Side-chain swaps in a minibinder against a bacterial toxin

Target, the toxin or one domain of it: MRVVKETFGFDWDEGNREKPRSHGLTPEETEEAFFDENKVAFADWKHSAKEQRITLLGKTKKGRLLNITYMIRAKKIRIITARPINRKEVALYEKAA

Starting binder: DEEEEDERFVRLADKVLEIVKKYKGKDSSEMIEEVERLFEENDVDEENKRYLYMFMEIVAKKLAQ

The predicted pose of the binder on its target:
């Protein structure tokens, strides 16, 4: 998936800027996962009805694996949540690579 | 106990990957049927089914390239 190439960057505001920080992540680290060539993306099964939410499993430059839920709004990537990956997700990321 | 469940999930993911490889270049309906039988035989809950269905789709797409 080449979502970064087809968007006008990232949509950060007061509503979402602090969400990565609750897990010790900077916005910059969160953005890095989108450039991981081995990233895995799939529809968010909890919110797929009328919202185009996507879950991304991706690695930062320092090698930290993240689970990021995002949507496209006004052709920008809007991060909804960001957290460290869990063990099941690590397995899927590694086996899909 | 959680560690044992994670190991079971990893083994299921490996079996899904094997099924996808088995049906490379073939009709996806047979692949899906075999994956669904795997889920039934292993009593896979709905959360793990969603993970594994998405995994199946992702790896099938990558192998088709």
């Amino acid at each position: 998936m080449r979502v970064v190439k087809e968007t006008f960057g990232f949509d950060w505001d007061e509503g979402n800027r602090e969400k990565p920080r609750s897990h010790g992540l900077t916005p910059e680290e969160t953005e890095e996962a989108f450039f991981d060539e081995n990233k895995v993306a799939f529809a968010d099964w909890k919110h797929s009805a009328k919202e185009q939410r996507i879950t991304l499993l991706g690695k930062t430059k320092k090698g930290r694996l993240l689970n990021i839920t995002y949507m496209i709004r006004a052709k920008k990537i809007r991060i909804i949540t960001a957290r460290p990956i869990n063990r099941k997700e690590v397995a899927l990321y590694e086996k899909a690579a | 106990d959680e560690e044992e469940e994670d190991e079971r999930f990893v083994r299921l993911a490996d079996k899904v990957l094997e099924i996808v490889k088995k049906y490379k270049g073939k009709d996806s309906s047979e692949m899906i049927e075999e994956v669904e039988r795997l889920f039934e035989e292993n009593d896979v809950d709905e959360e793990n089914k969603r993970y594994l269905y998405m995994f199946m789709e992702i790896v099938a797409k990558k192998l088709a390239q």

All structures and binding effects here are computed estimates that would need experimental confirmation.

1. A13L replaced an alanine in the binder's first helix that lay against target K95. The predicted interface was better than that of the parent, the best design so far, so this variant became the new parent. L13 kept K95 and also reached target A91, suggesting that leucine filled space alanine had left empty.

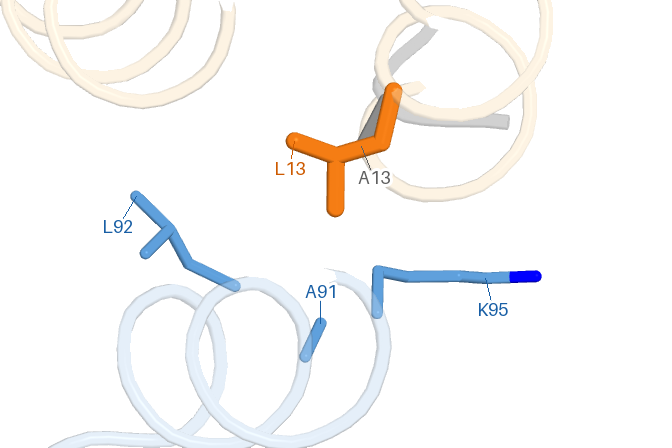
A13L beside target A91, L92 and K95, with the old side chain gray, the new one orange and target residues blue. The close-ups each come from a single predicted structure, whose polar contacts are dashed; only those that persist from model to model count as bonds in the text.

2. E2R+F9L+M54R changed a salt bridge with target R87, a contact with target K88 and a contact with target F42, respectively. The computed binding outlook was strongly negative, and the parent stayed. No reliable bound arrangement emerged, so the loss could not be traced to one swap.

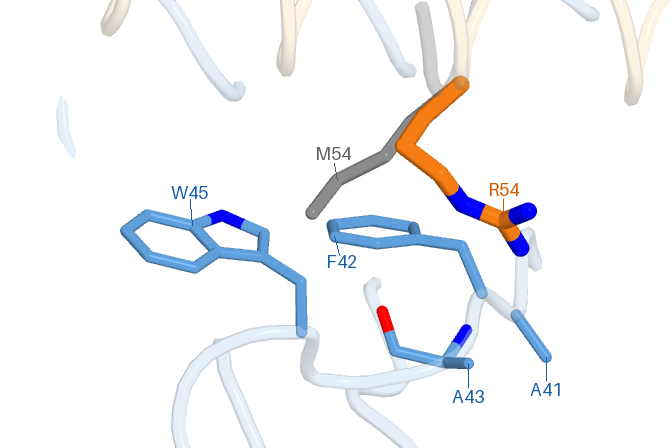
M54R near target A41, F42, A43 and W45.

3. E2R alone reversed the charge of the glutamate paired with target R87. Its predicted effect was to leave binding about as it was, and it was not kept. R2 still lay against R87 despite their like charges, so that salt bridge seemed dispensable.

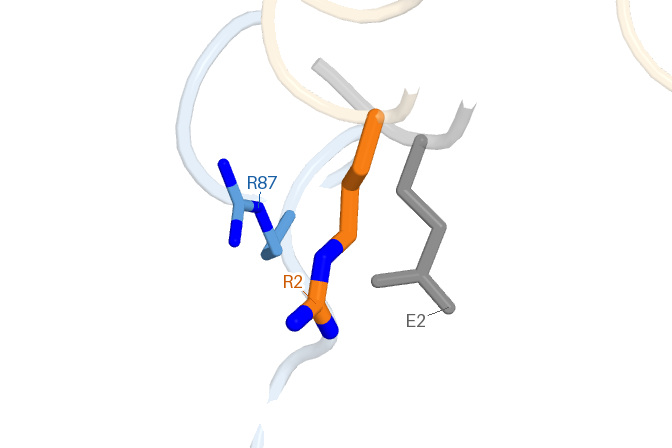
E2R beside target R87.

4. E30A removed a charge in the binder's second helix that had no steady contact with the target. The modelled interface was about equal to the parent's, and the swap was dropped. Alanine made no contact either, which probably explained the indifference.

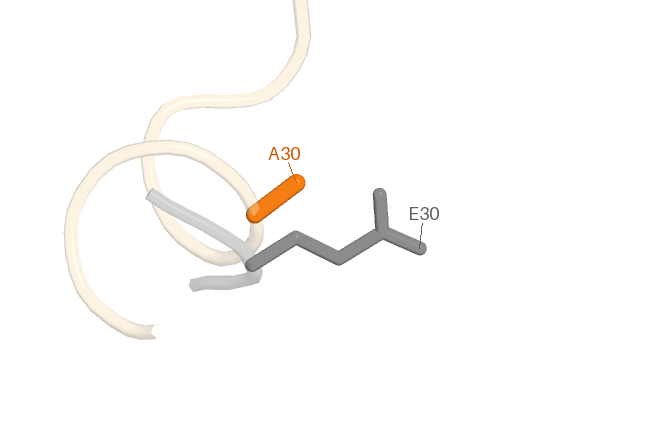
E30A, with no target residue close enough to draw.

5. R8M replaced a first-helix arginine that had no lasting hold on the target. The predicted outlook was neutral, and the parent remained. M8 also stayed clear of the target, and small contact shifts elsewhere apparently added up to little.

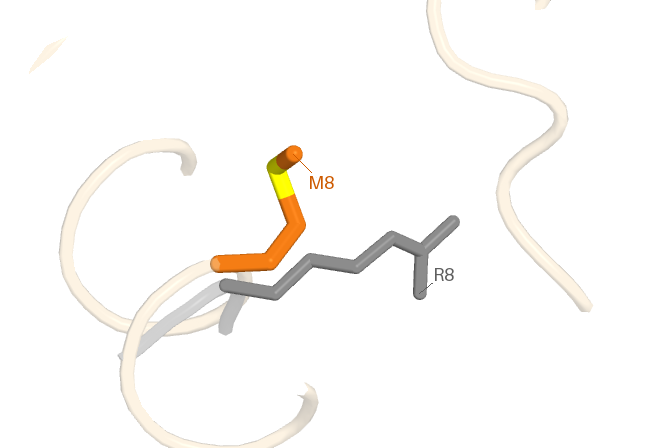
R8M, with no target residue within drawing range.

6. E40D shortened a second-helix glutamate that was not part of the interface. The swap was predicted to leave binding much the same and was set aside. Aspartate kept the charge and gained no partner, so the target presumably saw little difference.

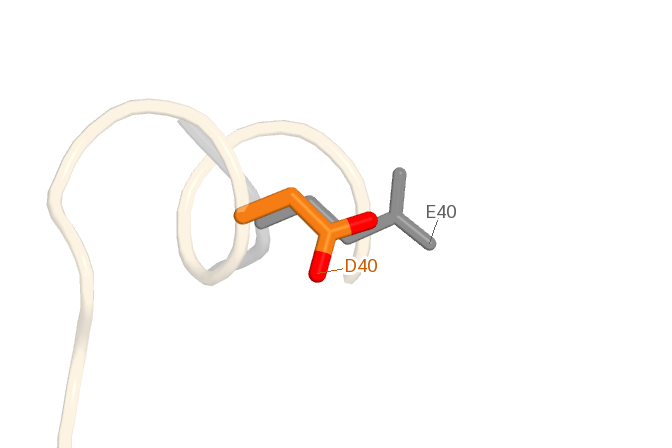
E40D, with no target residue near enough to show.

7. E2Q+L13W+Y51E altered the binder's partner for target R87, its leucine on target A91 and K95, and a third-helix tyrosine. That tyrosine had hydrogen-bonded to target N86 and E89 and rested on K88, E89 and L92. The predicted interface was far worse, with no trustworthy placement of the binder, and the parent stood. Tryptophan may have been too bulky, or glutamate may have lost the ring's packing and repelled target E89, but neither was tested alone.

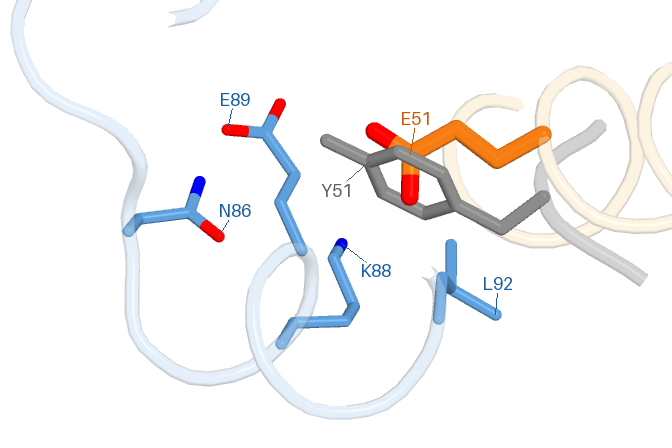
Y51E among target N86, K88, E89 and L92.

8. E2R+Y53I+L63A changed the glutamate paired with target R87 and two third-helix residues without steady target contacts. The computed outlook was neutral, so nothing was carried forward. None of the new side chains held on to the target, again suggesting that position 2 contributed little.

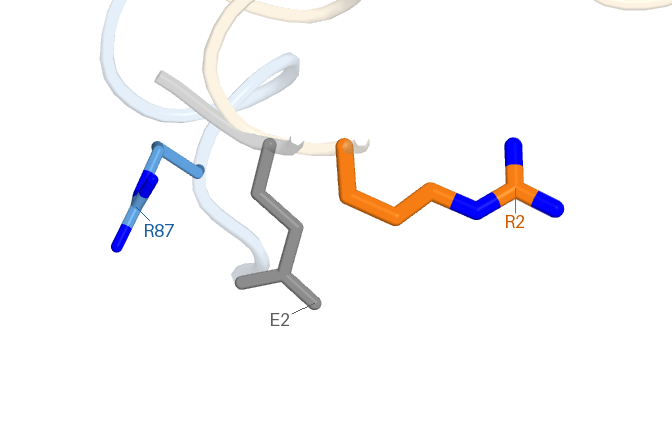
E2R with target R87.

9. E2R+L17K+M54R replaced the partner of target R87, a first-helix leucine with no steady contact, and the methionine on target F42. Together they were predicted to strengthen binding, and this variant became the parent. K17 hydrogen-bonded to the backbone of target K95 and A97, R54 stayed on F42, and R2 lay against R87. Binder F9 and L13 also gained contact with target L92.

Lysine's long reach and ability to donate hydrogen bonds offered a plausible reason, though the swap was not isolated. Since E2R and M54R were tolerated here, F9L became the main suspect in variant 2.

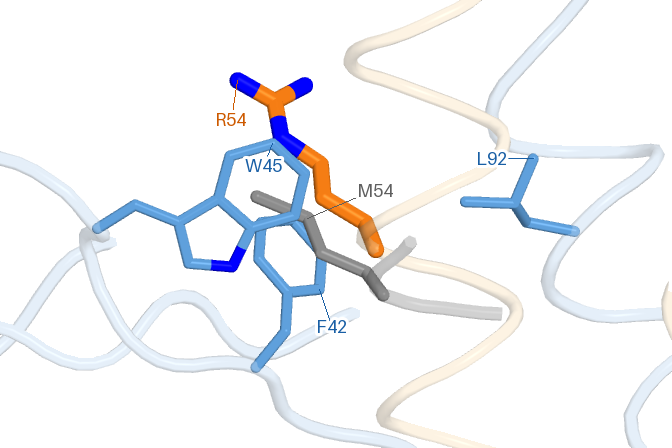
M54R near target F42, W45 and L92.

10. R2H+Y51F+E57K changed the arginine on target R87, the tyrosine bonded to target N86, and a glutamate that touched target F42 and bonded to the backbone of A43. The modelled interface was worse than the parent's, and the variant was dropped. H2 hydrogen-bonded to R87, but F51 lost N86 and L92, and K57 had no steady partner. Losing the hydrogen bonds at positions 51 and 57 may have outweighed the gain.

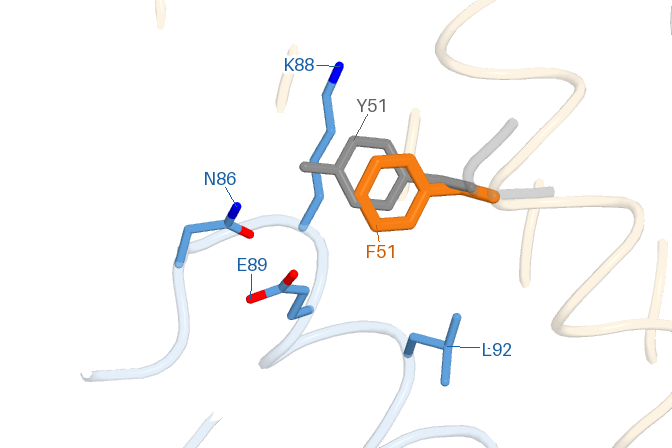
Y51F among target N86, K88, E89 and L92.

11. F55V shrank a third-helix phenylalanine that covered target L92, K95 and A96. The predicted outlook was sharply negative, and F55 was retained. The complex could no longer be modelled with confidence. Valine was probably too short to span this greasy patch, and it also suits helices less well.

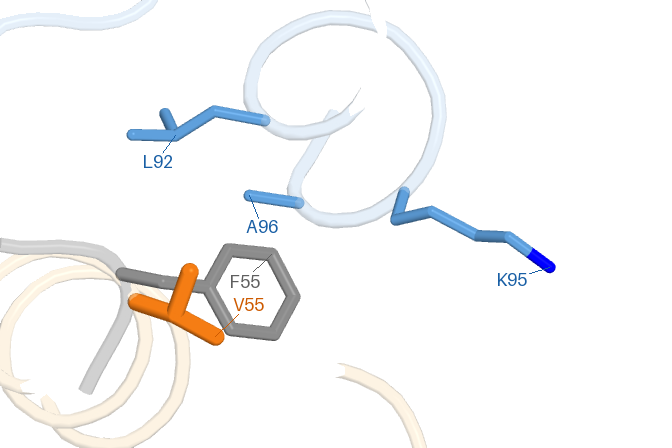
F55V facing target L92, K95 and A96.

12. L13Q+R54P+I58F replaced the leucine on target A91, L92 and K95, the arginine on target F42, and the isoleucine on target V40 and F42. The set was predicted to weaken binding greatly and was discarded. No dependable complex formed. Glutamine's polarity, proline's disruption of a helix and phenylalanine's bulk were all possible causes.

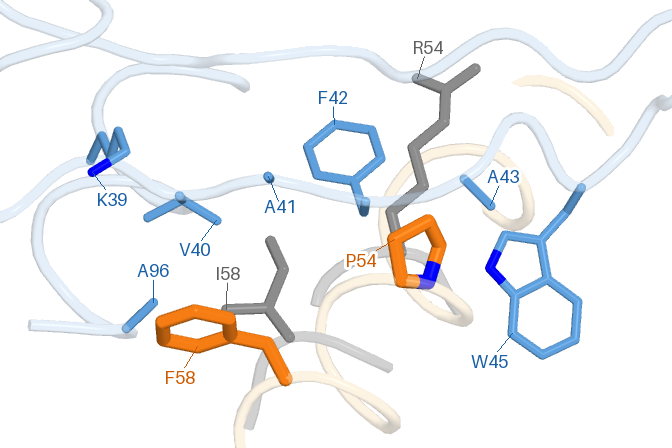
I58F and R54P near target V40, F42, W45 and A96.

13. K17H replaced the lysine bonded to the backbone of target K95 and A97. The computed interface fell below the parent's, so lysine stayed. H17 made no steady contact, and binder F9 and L13 lost touch with target L92. Histidine, shorter and mostly uncharged, probably could not reach the same backbone oxygens.

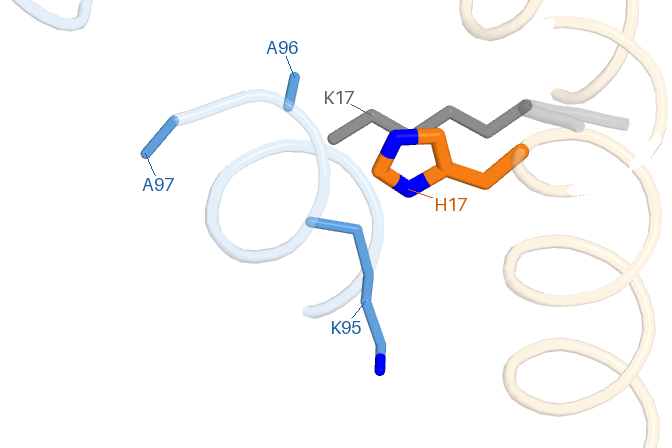
K17H near target K95, A96 and A97.

14. R50M+Y51F+Y53T changed the tyrosine on target N86, K88, E89 and L92, plus two neighbours without steady contacts. The predicted outlook was negative, and the parent was kept. F51 touched only E89, and binder E57 lost its hold on target F42 and A43. Both variants containing Y51F had now fared worse, hinting that the hydroxyl mattered, although other swaps accompanied it each time.

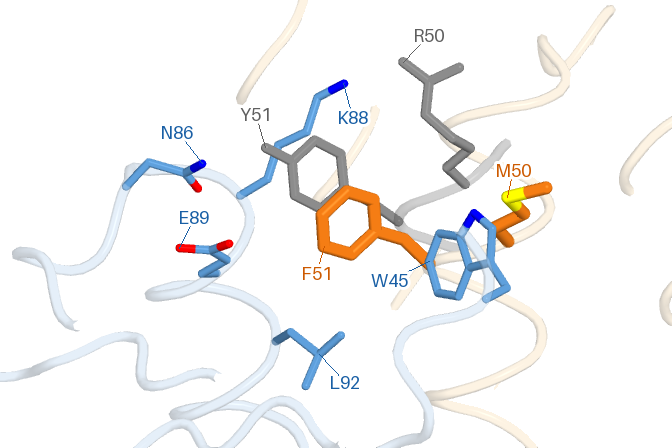
Y51F and R50M near target W45, N86, K88, E89 and L92.

15. L13I changed the shape, but not the size, of the leucine on target A91, L92 and K95. Its predicted effect was to weaken binding greatly, so leucine remained. I13 kept L92 and K95, but both it and binder F9 lost A91. Isoleucine branches closer to the backbone and may have fitted poorly, though the contacts only partly explained so large a drop.

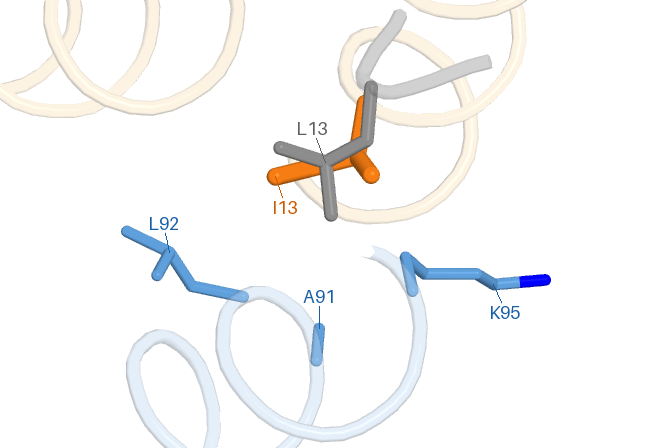
L13I beside target A91, L92 and K95.

16. K17L+E47D+I58M changed the lysine bonded to the target backbone, a glutamate salt-bridged to target K88, and the isoleucine on target V40 and F42. The modelled interface was far worse than the parent's, and the variant was set aside. L17 and D47 had no steady partners, and M58 kept only V40. Leucine's side chain cannot hydrogen-bond and aspartate may have fallen short of K88, so several losses probably combined.

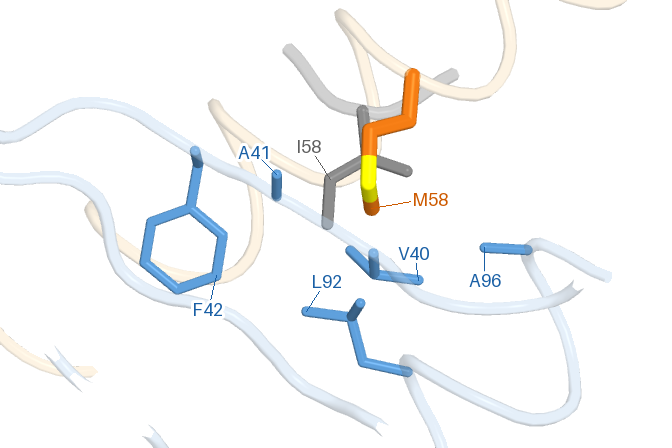
I58M near target V40, A41, F42, L92 and A96.

17. D1S removed a negative charge from the binder's first residue, which had no steady target contact. The computed outlook was positive, and this variant became the parent. S1 made no contact either, so the contacts did not explain the gain.

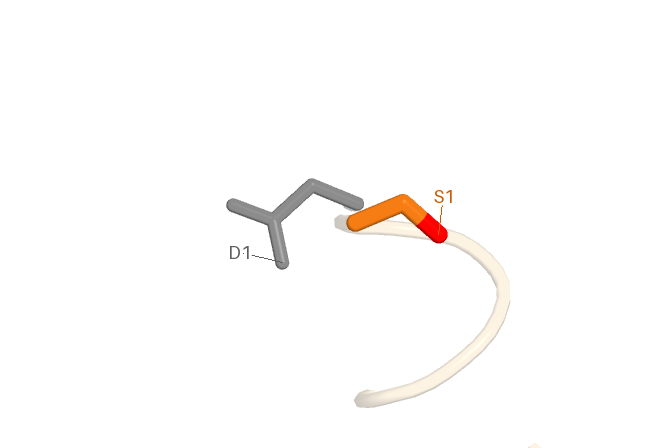
D1S, with no target residue close enough to draw.

18. F55L exchanged the ring on target L92, K95 and A96 for a smaller aliphatic side chain. It was predicted to weaken binding and was not kept. L55 touched the same three residues, but binder F9 and L13 lost target L92, and K17 lost its bond to target A97. Along with valine's larger drop, this suggested that the ring's bulk helped seat the neighbouring contacts.

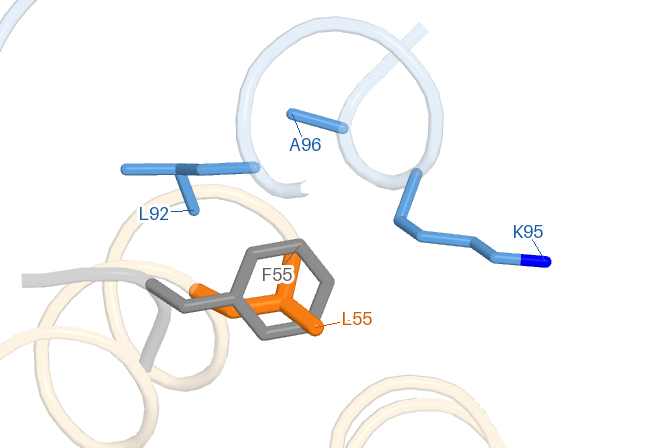
F55L facing target L92, K95 and A96.

The best design was variant 17, carrying D1S+E2R+A13L+L17K+M54R. It was predicted to bind far better than the starting binder, with a confidently modelled interface.

Final binder: SREEEDERFVRLLDKVKEIVKKYKGKDSSEMIEEVERLFEENDVDEENKRYLYRFMEIVAKKLAQ

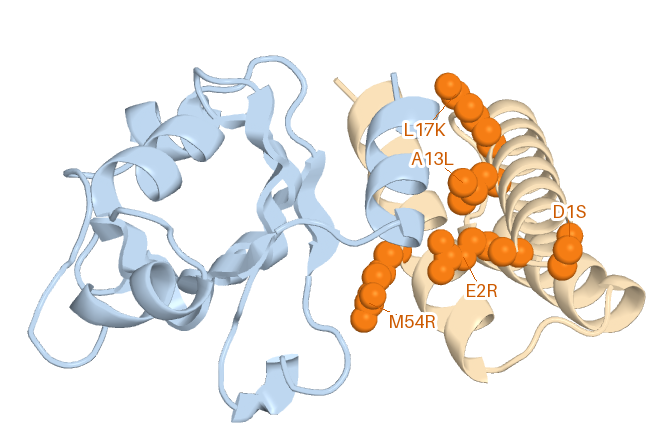
The final complex, with the target pale blue, the binder pale orange and side chains that differ from the start as orange spheres.

Against this target, the predictions favored hydrophobic side chains fitted closely to the helix bearing A91, L92, K95 and A96. On the binder, that meant leucine at 13 and phenylalanine at 55, with less direct evidence for phenylalanine at 9. Binder R54, E57 and I58 covered the target strand around F42.

Around this core, the predictions favored lysine at binder position 17 to reach the target's terminal backbone and, less certainly, tyrosine at 51 to bond with target N86. Binder D6, D14 and E47 supplied acidic partners for target R87, K95 and K88, respectively, though none was tested alone. Position 2 tolerated either charge, and swaps away from the interface were mostly neutral, apart from the unexplained gain with serine at 1. The clearest things to avoid were a smaller side chain at 55, isoleucine at 13, and a residue at 17 unable to keep the backbone hydrogen bonds.